An arginine projecting from a helix, with hydrophobic residues and acidic side chains nearby, marked the site on acetoacetyl-CoA synthetase from Araneoidea against which an antibody Fv was modeled. All complexes described here were computed, and the binding outcomes are predictions drawn from them, not measurements.

Target sequence: MNGWIFAVDQLPEVRDCLCVSQYNKDLDERAVLFVKIREGHSFSIQLLNKIRETIAKELTIEHIPDVILETKDIPYNMNGKKMEIIVKKIINKIPHTTEAVINLESLDYYYNVPELQLPF

Starting Fv: VH: QVQLVQSGAEVKKPGASVKVSCKGSGYTFTYHGMHWVRQAPGQRLEWIGEIGPGSGETKYNQKFKGRVTLTVDISASTAYMELSSLRSEDTAVYYCARDKPLAILFNGPDIWGQGTLVTVSS VL: DVVMTQSPLSLPVTPGEPASISCRSSQSLLEKYGKSELNWYLQKPGQSPQLLIYGASNRASGVPDRFSGSGSGTDFTLKISRVEAEDVGVYYCMQSLETPYTFGQGTKVEIK

In silico complex, binder last:
């Protein structure tokens, strides 16, 4: 369930977002929210706190993602659906195909993301 | 690999100033704040302040406010700490330390520089 | 300022045996989303501090799983399940909730 996508997409600073799970070796998971920021706005602690507050208010404090990262683009298929499963595979270093992705260059933002190298 | 490389050791007289540099590499400089921490001989670690490299916003330990200035040069991926009106009790190893990423919910250093010994003696 | 108090201050250990270090804060370290702003660092002889644990219980990158952190609010513990010779040094807790951020006194771990 991606209820925070609805809440976060309503923020004037947010162009688009995507939330997927990352797993450690013990199969514990953390939620990773990727945010595409509208022109004229920046990825900042002020925005991150606003996102967290919005999620806590519209959903619950337990829905707040463990990691909130900026992305420059989100992958879609030809039907306009977000390719969540491909992003999830990339950040978990699981083999994947790219044939369904219409904006292939967007995938480059998800390989080897430094903040996701932090163990949990 | 993430590195923070600090400028070399300094020997200063009381009343002088010192400026220590800290060059970051291997990461996106503007996604991390920079802490400064010192350790006098035989003493615990003492937090001096933090600067947000994107915003330039500073937070200072009140103990040092008025004597310390934190700055960044984003184009050089370099942070600076200047401490003025030096006293003998300012003799310490000074560390820069990168804040954890803005992306996660936690504050505080994750990667530390090698340290810079500043000795203040007459 | 938030006062951080470690115990013990000196901890001689035998390799292969467990070790435990306590850290207490003078006020709660819970931030408004329920996470504890408590960090553990190890400073090995002649080296800079290195992050071991953040958020009371999350191991930092490259930290062996023999290190674990626990606790919430004001009482925190760092455990080493089986101490190795490379684990010697001074261990510090640090609160990162309220400025000035503050460290404990340090716990010197050494082989006896």
């Amino acid at each position: 369930m991606n209820g925070w996508i609805f809440a976060v997409d309503q923020l004037p600073e947010v162009r688009d977002c995507l939330c997927v799970s990352q797993y450690n070796k013990d199969l514990d998971e953390r939620a990773v929210l990727f945010v595409k920021i509208r022109e004229g706005h920046s990825f900042s602690i002020q925005l991150l706190n606003k996102i967290r507050e919005t999620i806590a208010k519209e959903l619950t404090i337990e829905h707040i993602p463990d990691v909130i990262l900026e992305t420059k683009d989100i992958p879609y298929n030809m039907n306009g659906k977000k390719m969540e499963i491909i992003v999830k595979k990339i950040i978990n270093k699981i083999p994947h195909t790219t044939e369904a992705v219409i904006n292939l260059e967007s995938l480059d933002y998800y390989y080897n993301v430094p903040e996701l190298q932090l163990p949990f | 690999q993430v590195q923070l490389v600090q400028s070399g050791a300094e020997v200063k007289k009381p009343g002088a100033s010192v400026k220590v540099s800290c060059k970051g590499s291997g990461y996106t400089f503007t996604y991390h704040g920079m802490h400064w921490v010192r350790q006098a001989p035989g003493q615990r670690l003492e937090w001096i302040g933090e600067i947000g490299p994107g915003s330039g916003e500073t937070k200072y330990n009140q103990k040092f406010k008025g004597r310390v200035t934190l700055t960044v040069d984003i184009s050089a991926s370099t942070a600076y700490m200047e401490l003025s009106s030096l006293r003998s009790e300012d003799t310490a190893v000074y560390y820069c330390a990168r804040d954890k990423p803005l992306a996660i919910l936690f504050n505080g250093p994750d990667i530390w520089g090698q340290g810079t010994l500043v000795t203040v003696s007459s | 300022d938030v006062v951080m108090t470690q115990s013990p201050l000196s901890l001689p250990v035998t390799p292969g045996e467990p070790a435990s270090i306590s850290c207490r804060s003078s006020q709660s370290l819970l931030e408004k989303y329920g996470k504890s702003e408590l960090n553990w660092y190890l400073q090995k002889p002649g080296q800079s501090p290195q992050l071991l644990i953040y958020g009371a219980s999350n191991r930092a990158s490259g930290v062996p799983d023999r290190f674990s952190g626990s606790g919430s609010g004001t009482d925190f513990t760092l455990k080493i399940s089986r101490v190795e010779a490379e684990d010697v040094g001074v261990y510090y807790c640090m609160q990162s909730l309220e400025t000035p951020y503050t460290f404990g006194q340090g716990t010197k771990v050494e082989i006896k």

Numbering is sequential along each chain; H: and L: mark the antibody's heavy and light chains, and target residues have no prefix. Initially the arginine, R52, lay against H:L105 of CDR-H3 and L:Y33 of CDR-L1. H:A103 paired with the backbone of I68, H:Y31 met F43 and E70, and L:K32 and L:K35 formed salt bridges with E53 and D66, respectively. Each candidate was compared with the template, the best design up to that point.

H:G52D + L:S36N was predicted to improve binding. Neither original residue had a persistent contact. The new aspartate in CDR-H2 rested against I45 and hydrogen-bonded to its backbone, while L:N36 remained unengaged. Elsewhere, H:Y31 gained packing against E70, and H:L102 against S44 and I45. A carboxylate suits an exposed backbone amide, which may explain the gain, although the mutations were not tested separately. The pair entered the template.

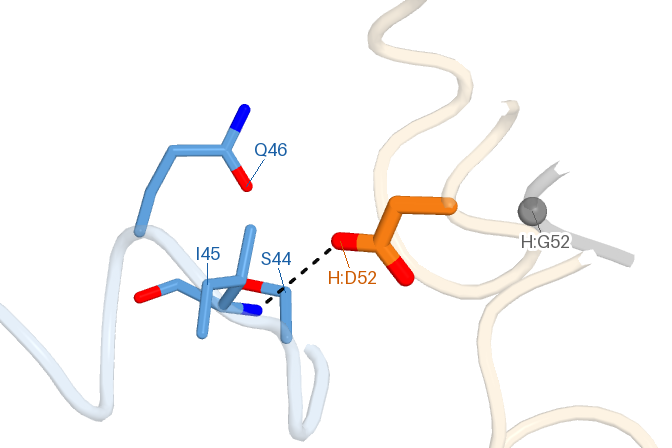
H:G52D is shown with the old residue in gray, the new one in orange, and target residues S44, I45 and Q46 in blue. Here and below, any dashes link polar atoms that lie close in one sampled model; the text goes by what most predictions agree on, which may be fewer bonds.

H:A103S was a far poorer predicted binder and was discarded. Besides its backbone hydrogen bond to I68, the alanine had packed against L69 and E115. The serine variant could not be placed reliably on the target. Since serine adds only a hydroxyl, this spot beside the target strand probably tolerates little extra polarity or bulk.

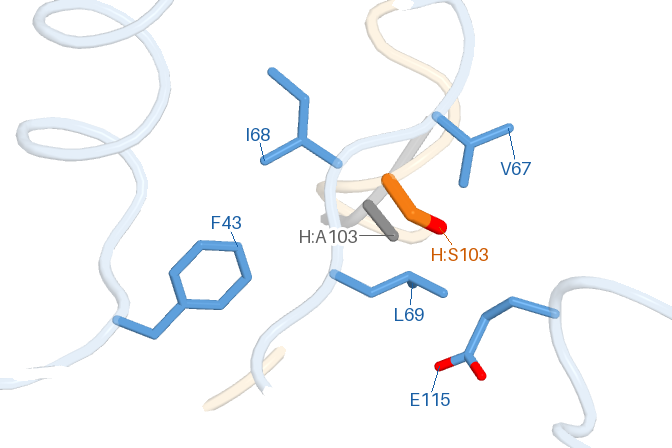
H:A103S is shown with target residues V67, I68, L69 and E115.

H:P101S + H:A103T was predicted to destabilize the complex severely, leaving the template unchanged. H:P101 had lain against E115 and L118, close to the alanine's contacts. No dependable binding geometry emerged. Serine may have loosened a loop stiffened by proline, and threonine brought both a hydroxyl and a branch to H:103, but their shares of the loss were unresolved.

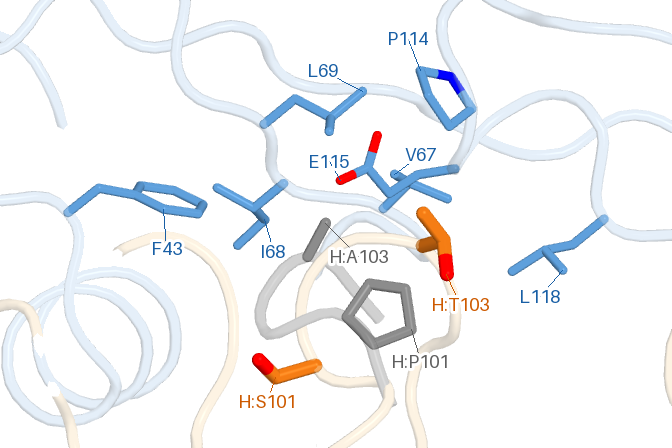
H:P101S + H:A103T is overlaid on the template's pose near target residues I68, L69, E115 and L118.

For H:E57K + L:K35F, the predicted effect was strongly deleterious. H:E57 had hydrogen-bonded to Q46, whereas L:K35 only grazed D66 in this template. Lysine cannot accept a hydrogen bond through its side chain, and phenylalanine removed a positive charge near an acid. Either could have mattered, since the modeled complex was too uncertain to interpret. Neither was kept.

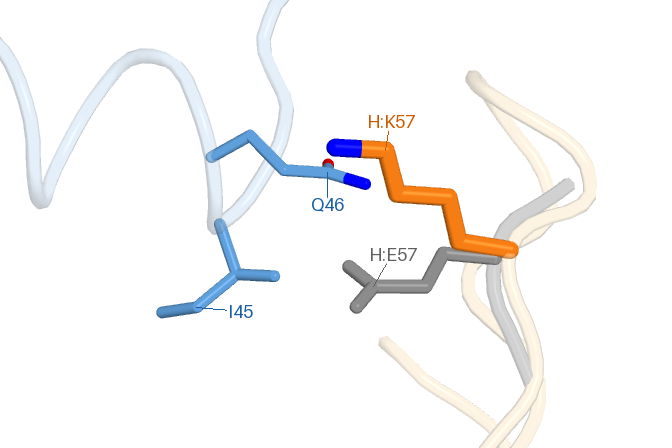
H:E57K is overlaid on the template's pose beside target residues I45 and Q46.

H:G54N + H:E57K was predicted to diminish binding sharply and was set aside. The backbone of H:G54 had hydrogen-bonded to S42, so both mutations altered CDR-H2 contacts. The variant had no trustworthy placement. Asparagine may have disfavored a turn accessible to glycine, but the repeated charge reversal at H:57 could equally have been responsible.

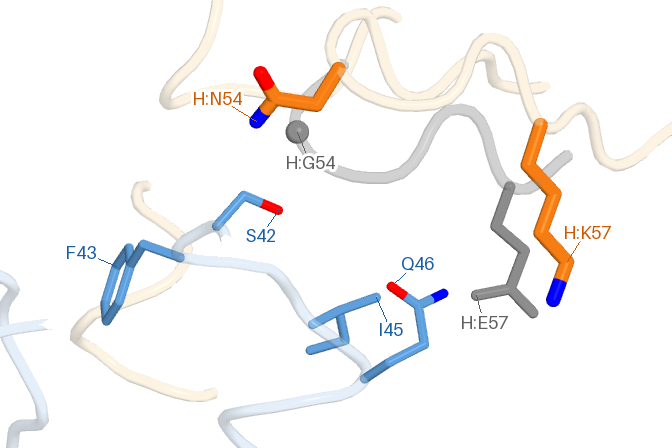
H:G54N + H:E57K appears with target residues S42, F43, I45 and Q46.

H:Y31N + H:G54T gave a much poorer predicted binder, and the template stood. The CDR-H1 tyrosine had packed against F43 and E70 while hydrogen-bonding to the latter. Asparagine lacks its reach and aromatic surface, and branched threonine could have strained the backbone that met S42. Without a reliable model of the variant, both explanations remained inferences.

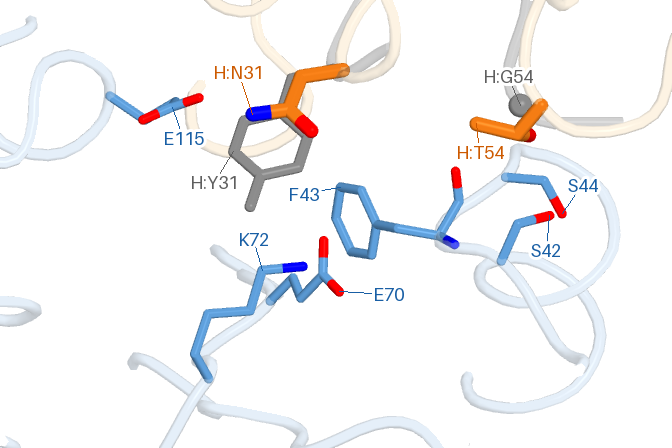
H:Y31N + H:G54T is superimposed on the template's pose near target residues S42, F43 and E70.

H:A103R + L:Y33A was predicted to impair binding greatly and was rejected. It put a long, charged side chain where a methyl group had met L69 and E115, and removed the light-chain ring that covered I61 and I64. No clear bound arrangement resulted. Crowding at one position and lost hydrophobic contact at the other were both plausible causes.

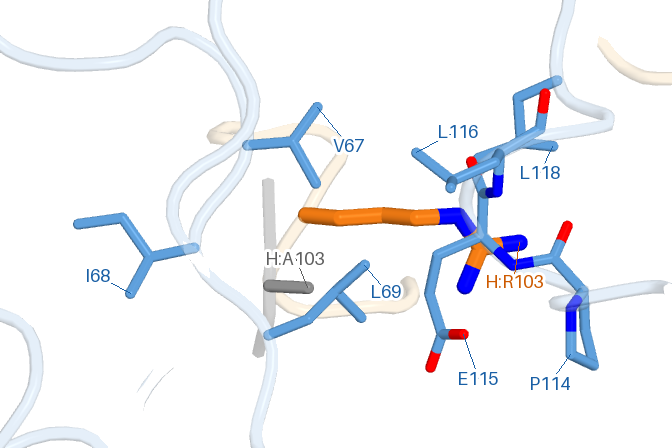
H:A103R is superimposed on the template's pose among target residues I68, L69, E115 and L118.

A large predicted destabilization of the complex followed H:S55K + H:E57Y, so neither mutation was retained. Both original residues had hydrogen-bonded to Q46. Their bulkier replacements may have been unable to meet the glutamine with the same geometry, although the new contacts could not be established.

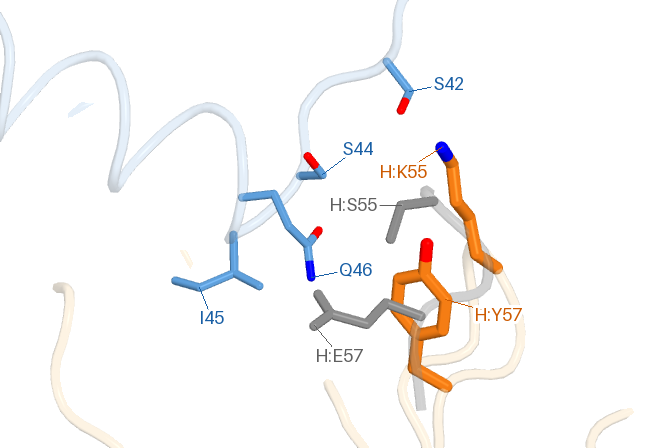
H:S55K + H:E57Y is shown beside target residues S42, S44, I45 and Q46.

H:L105R was predicted to be roughly neutral. Like the leucine, the arginine lay against R52, and it added packing with I64 and a salt bridge to D66. It also placed a positive charge close to that of R52, which may have offset the new attraction. The template kept leucine.

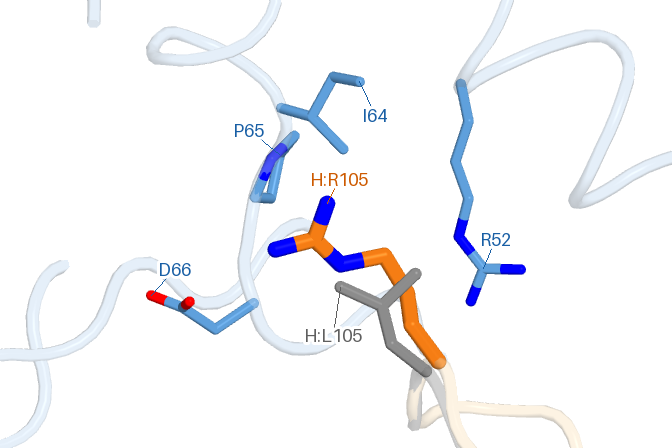
H:L105R appears with target residues R52, I64, P65 and D66.

H:A103S + H:I104V was predicted to be highly deleterious and went no further. H:I104, originally against V67, contacted L118 in this template, and valine shortened it by one carbon. The model settled on no credible complex. Because H:A103S alone had already caused a large loss, the result said little about the valine.

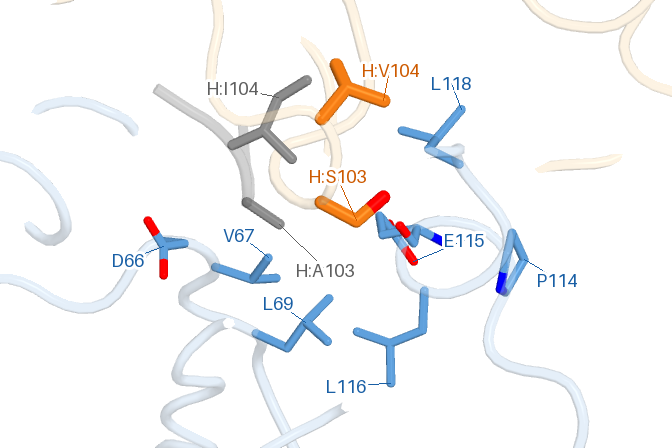
H:A103S + H:I104V is overlaid on the template's pose near target residues V67, L69, E115 and L118.

H:G33L + H:N107S was predicted to boost binding greatly. Neither position had previously held a steady contact. The new CDR-H1 leucine packed against I45, while H:S107 stayed out of contact. H:L102 also reached L48, and H:D52 lost its packing with I45. Covering a hydrophobic helix residue with an aliphatic side chain was a likely benefit, though an indirect contribution from the serine could not be excluded. Both mutations were carried forward.

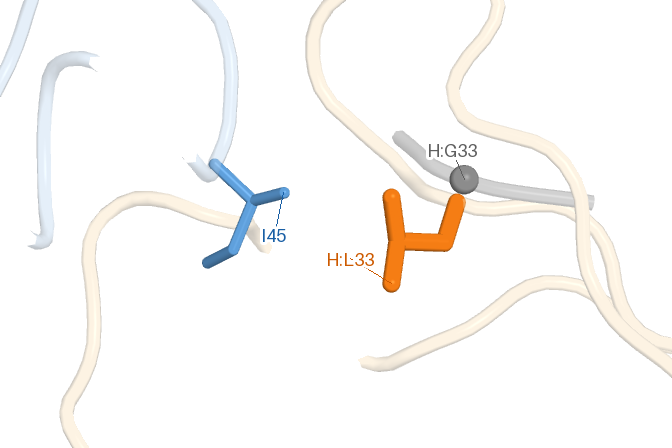
H:G33L is shown beside target residue I45.

H:L102G was a better predicted binder and became the template. The leucine had touched F43, S44, I45 and L48; glycine surrendered that packing but preserved the backbone hydrogen bond to R52. Meanwhile, H:D52 regained its packing with I45 and bonded to the backbone of Q46, and H:S55 settled against Q46. The bond from H:G54 to S42 and the contact of L:Y33 with R52 disappeared. Removing bulk perhaps let CDR-H2 sit more favorably on the helix, illustrating that a side chain rich in contacts need not be helping.

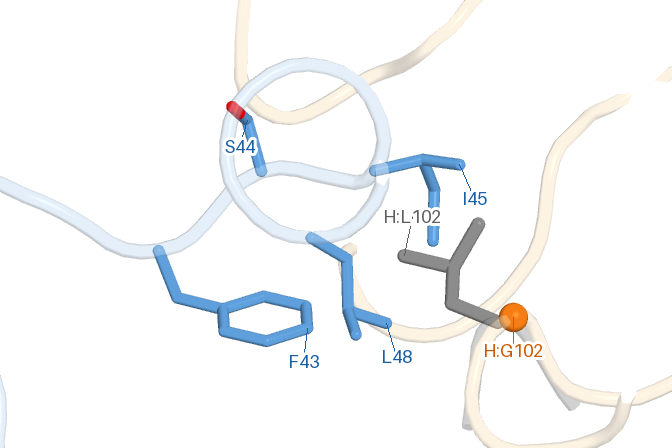
H:L102G appears with target residues F43, S44, I45 and L48.

H:Y31K was predicted to impair binding severely and was dropped. Lysine might in principle have paired with E70, the tyrosine's hydrogen-bond partner, yet no convincing complex was obtained. Consistent with the earlier candidate carrying asparagine here, this single mutation suggested that a polar or complementary charged group could not replace a ring lying against F43 and E70.

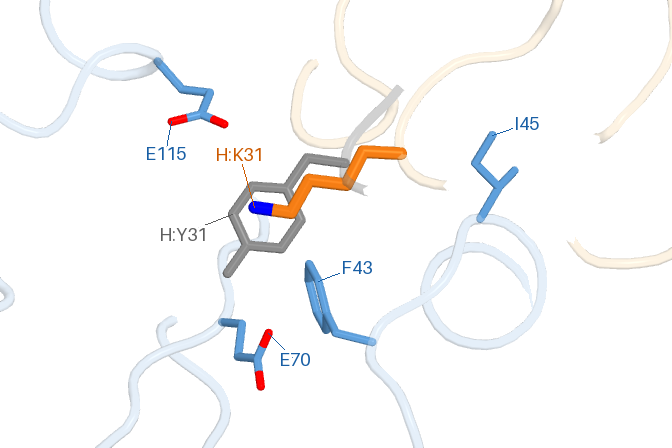
H:Y31K is shown with target residues F43, I45, E70 and E115.

H:L105K left predicted binding essentially unchanged and was not adopted. Lysine exchanged the leucine's contact with R52 for packing against I64 and D66 and hydrogen bonds to the backbones of I64 and P65. The backbone of H:I104 also gained a bond to R52. As with arginine, extra polar contacts brought no net advantage, possibly because accommodating a charge here carried a comparable cost.

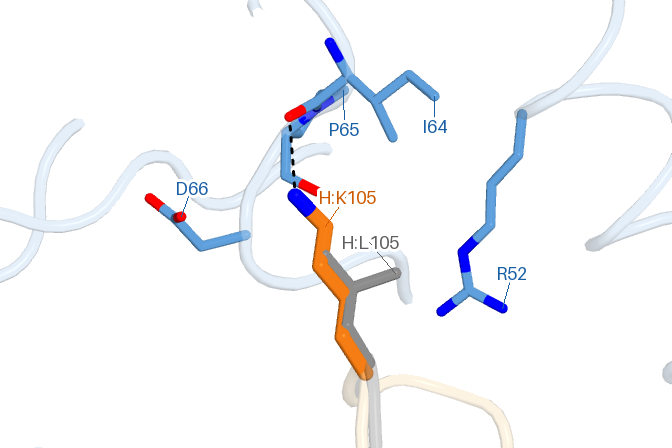
H:L105K appears beside target residues R52, I64, P65 and D66.

The best design overall combined H:G33L + H:G52D + H:L102G + H:N107S + L:S36N. It was a far better predicted binder than the starting Fv, and its interface was modeled with confidence.

Final Fv: VH: QVQLVQSGAEVKKPGASVKVSCKGSGYTFTYHLMHWVRQAPGQRLEWIGEIDPGSGETKYNQKFKGRVTLTVDISASTAYMELSSLRSEDTAVYYCARDKPGAILFSGPDIWGQGTLVTVSS VL: DVVMTQSPLSLPVTPGEPASISCRSSQSLLEKYGKNELNWYLQKPGQSPQLLIYGASNRASGVPDRFSGSGSGTDFTLKISRVEAEDVGVYYCMQSLETPYTFGQGTKVEIK

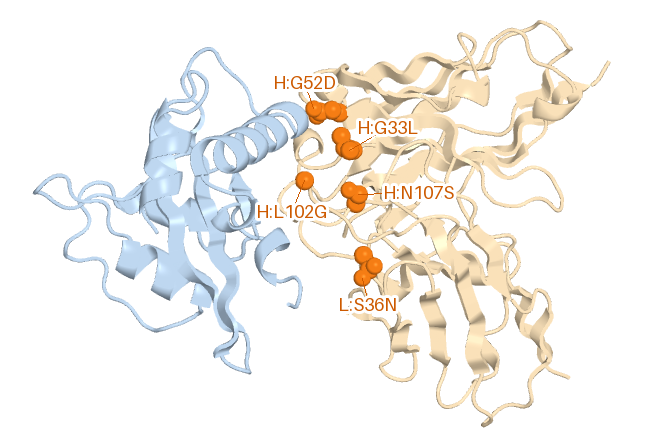
The whole final complex is shown with the target in pale blue, the binder in pale orange, and side chains that differ from the start as orange spheres.

Taken together, the predictions favored an aromatic, hydrogen-bonding tyrosine at H:31 against F43 and E70, and a small, nonpolar alanine at H:103 where the backbone paired with I68. Around I45 and Q46, they favored aliphatic leucine at H:33, hydrogen-bond-accepting aspartate at H:52, and retention of H:G54, H:S55 and H:E57, although that evidence came from paired mutations. Glycine was preferred to leucine at H:102, whose backbone engaged R52. H:P101 and H:I104 supplied nonpolar packing against L118, and L:Y33 covered I61 and I64, but none was varied alone. H:105 was permissive, accepting leucine, arginine or lysine about equally. The clearest changes to avoid were a hydroxyl at H:103 and loss of the ring at H:31, followed, less certainly, by bulky or positively charged replacements facing Q46.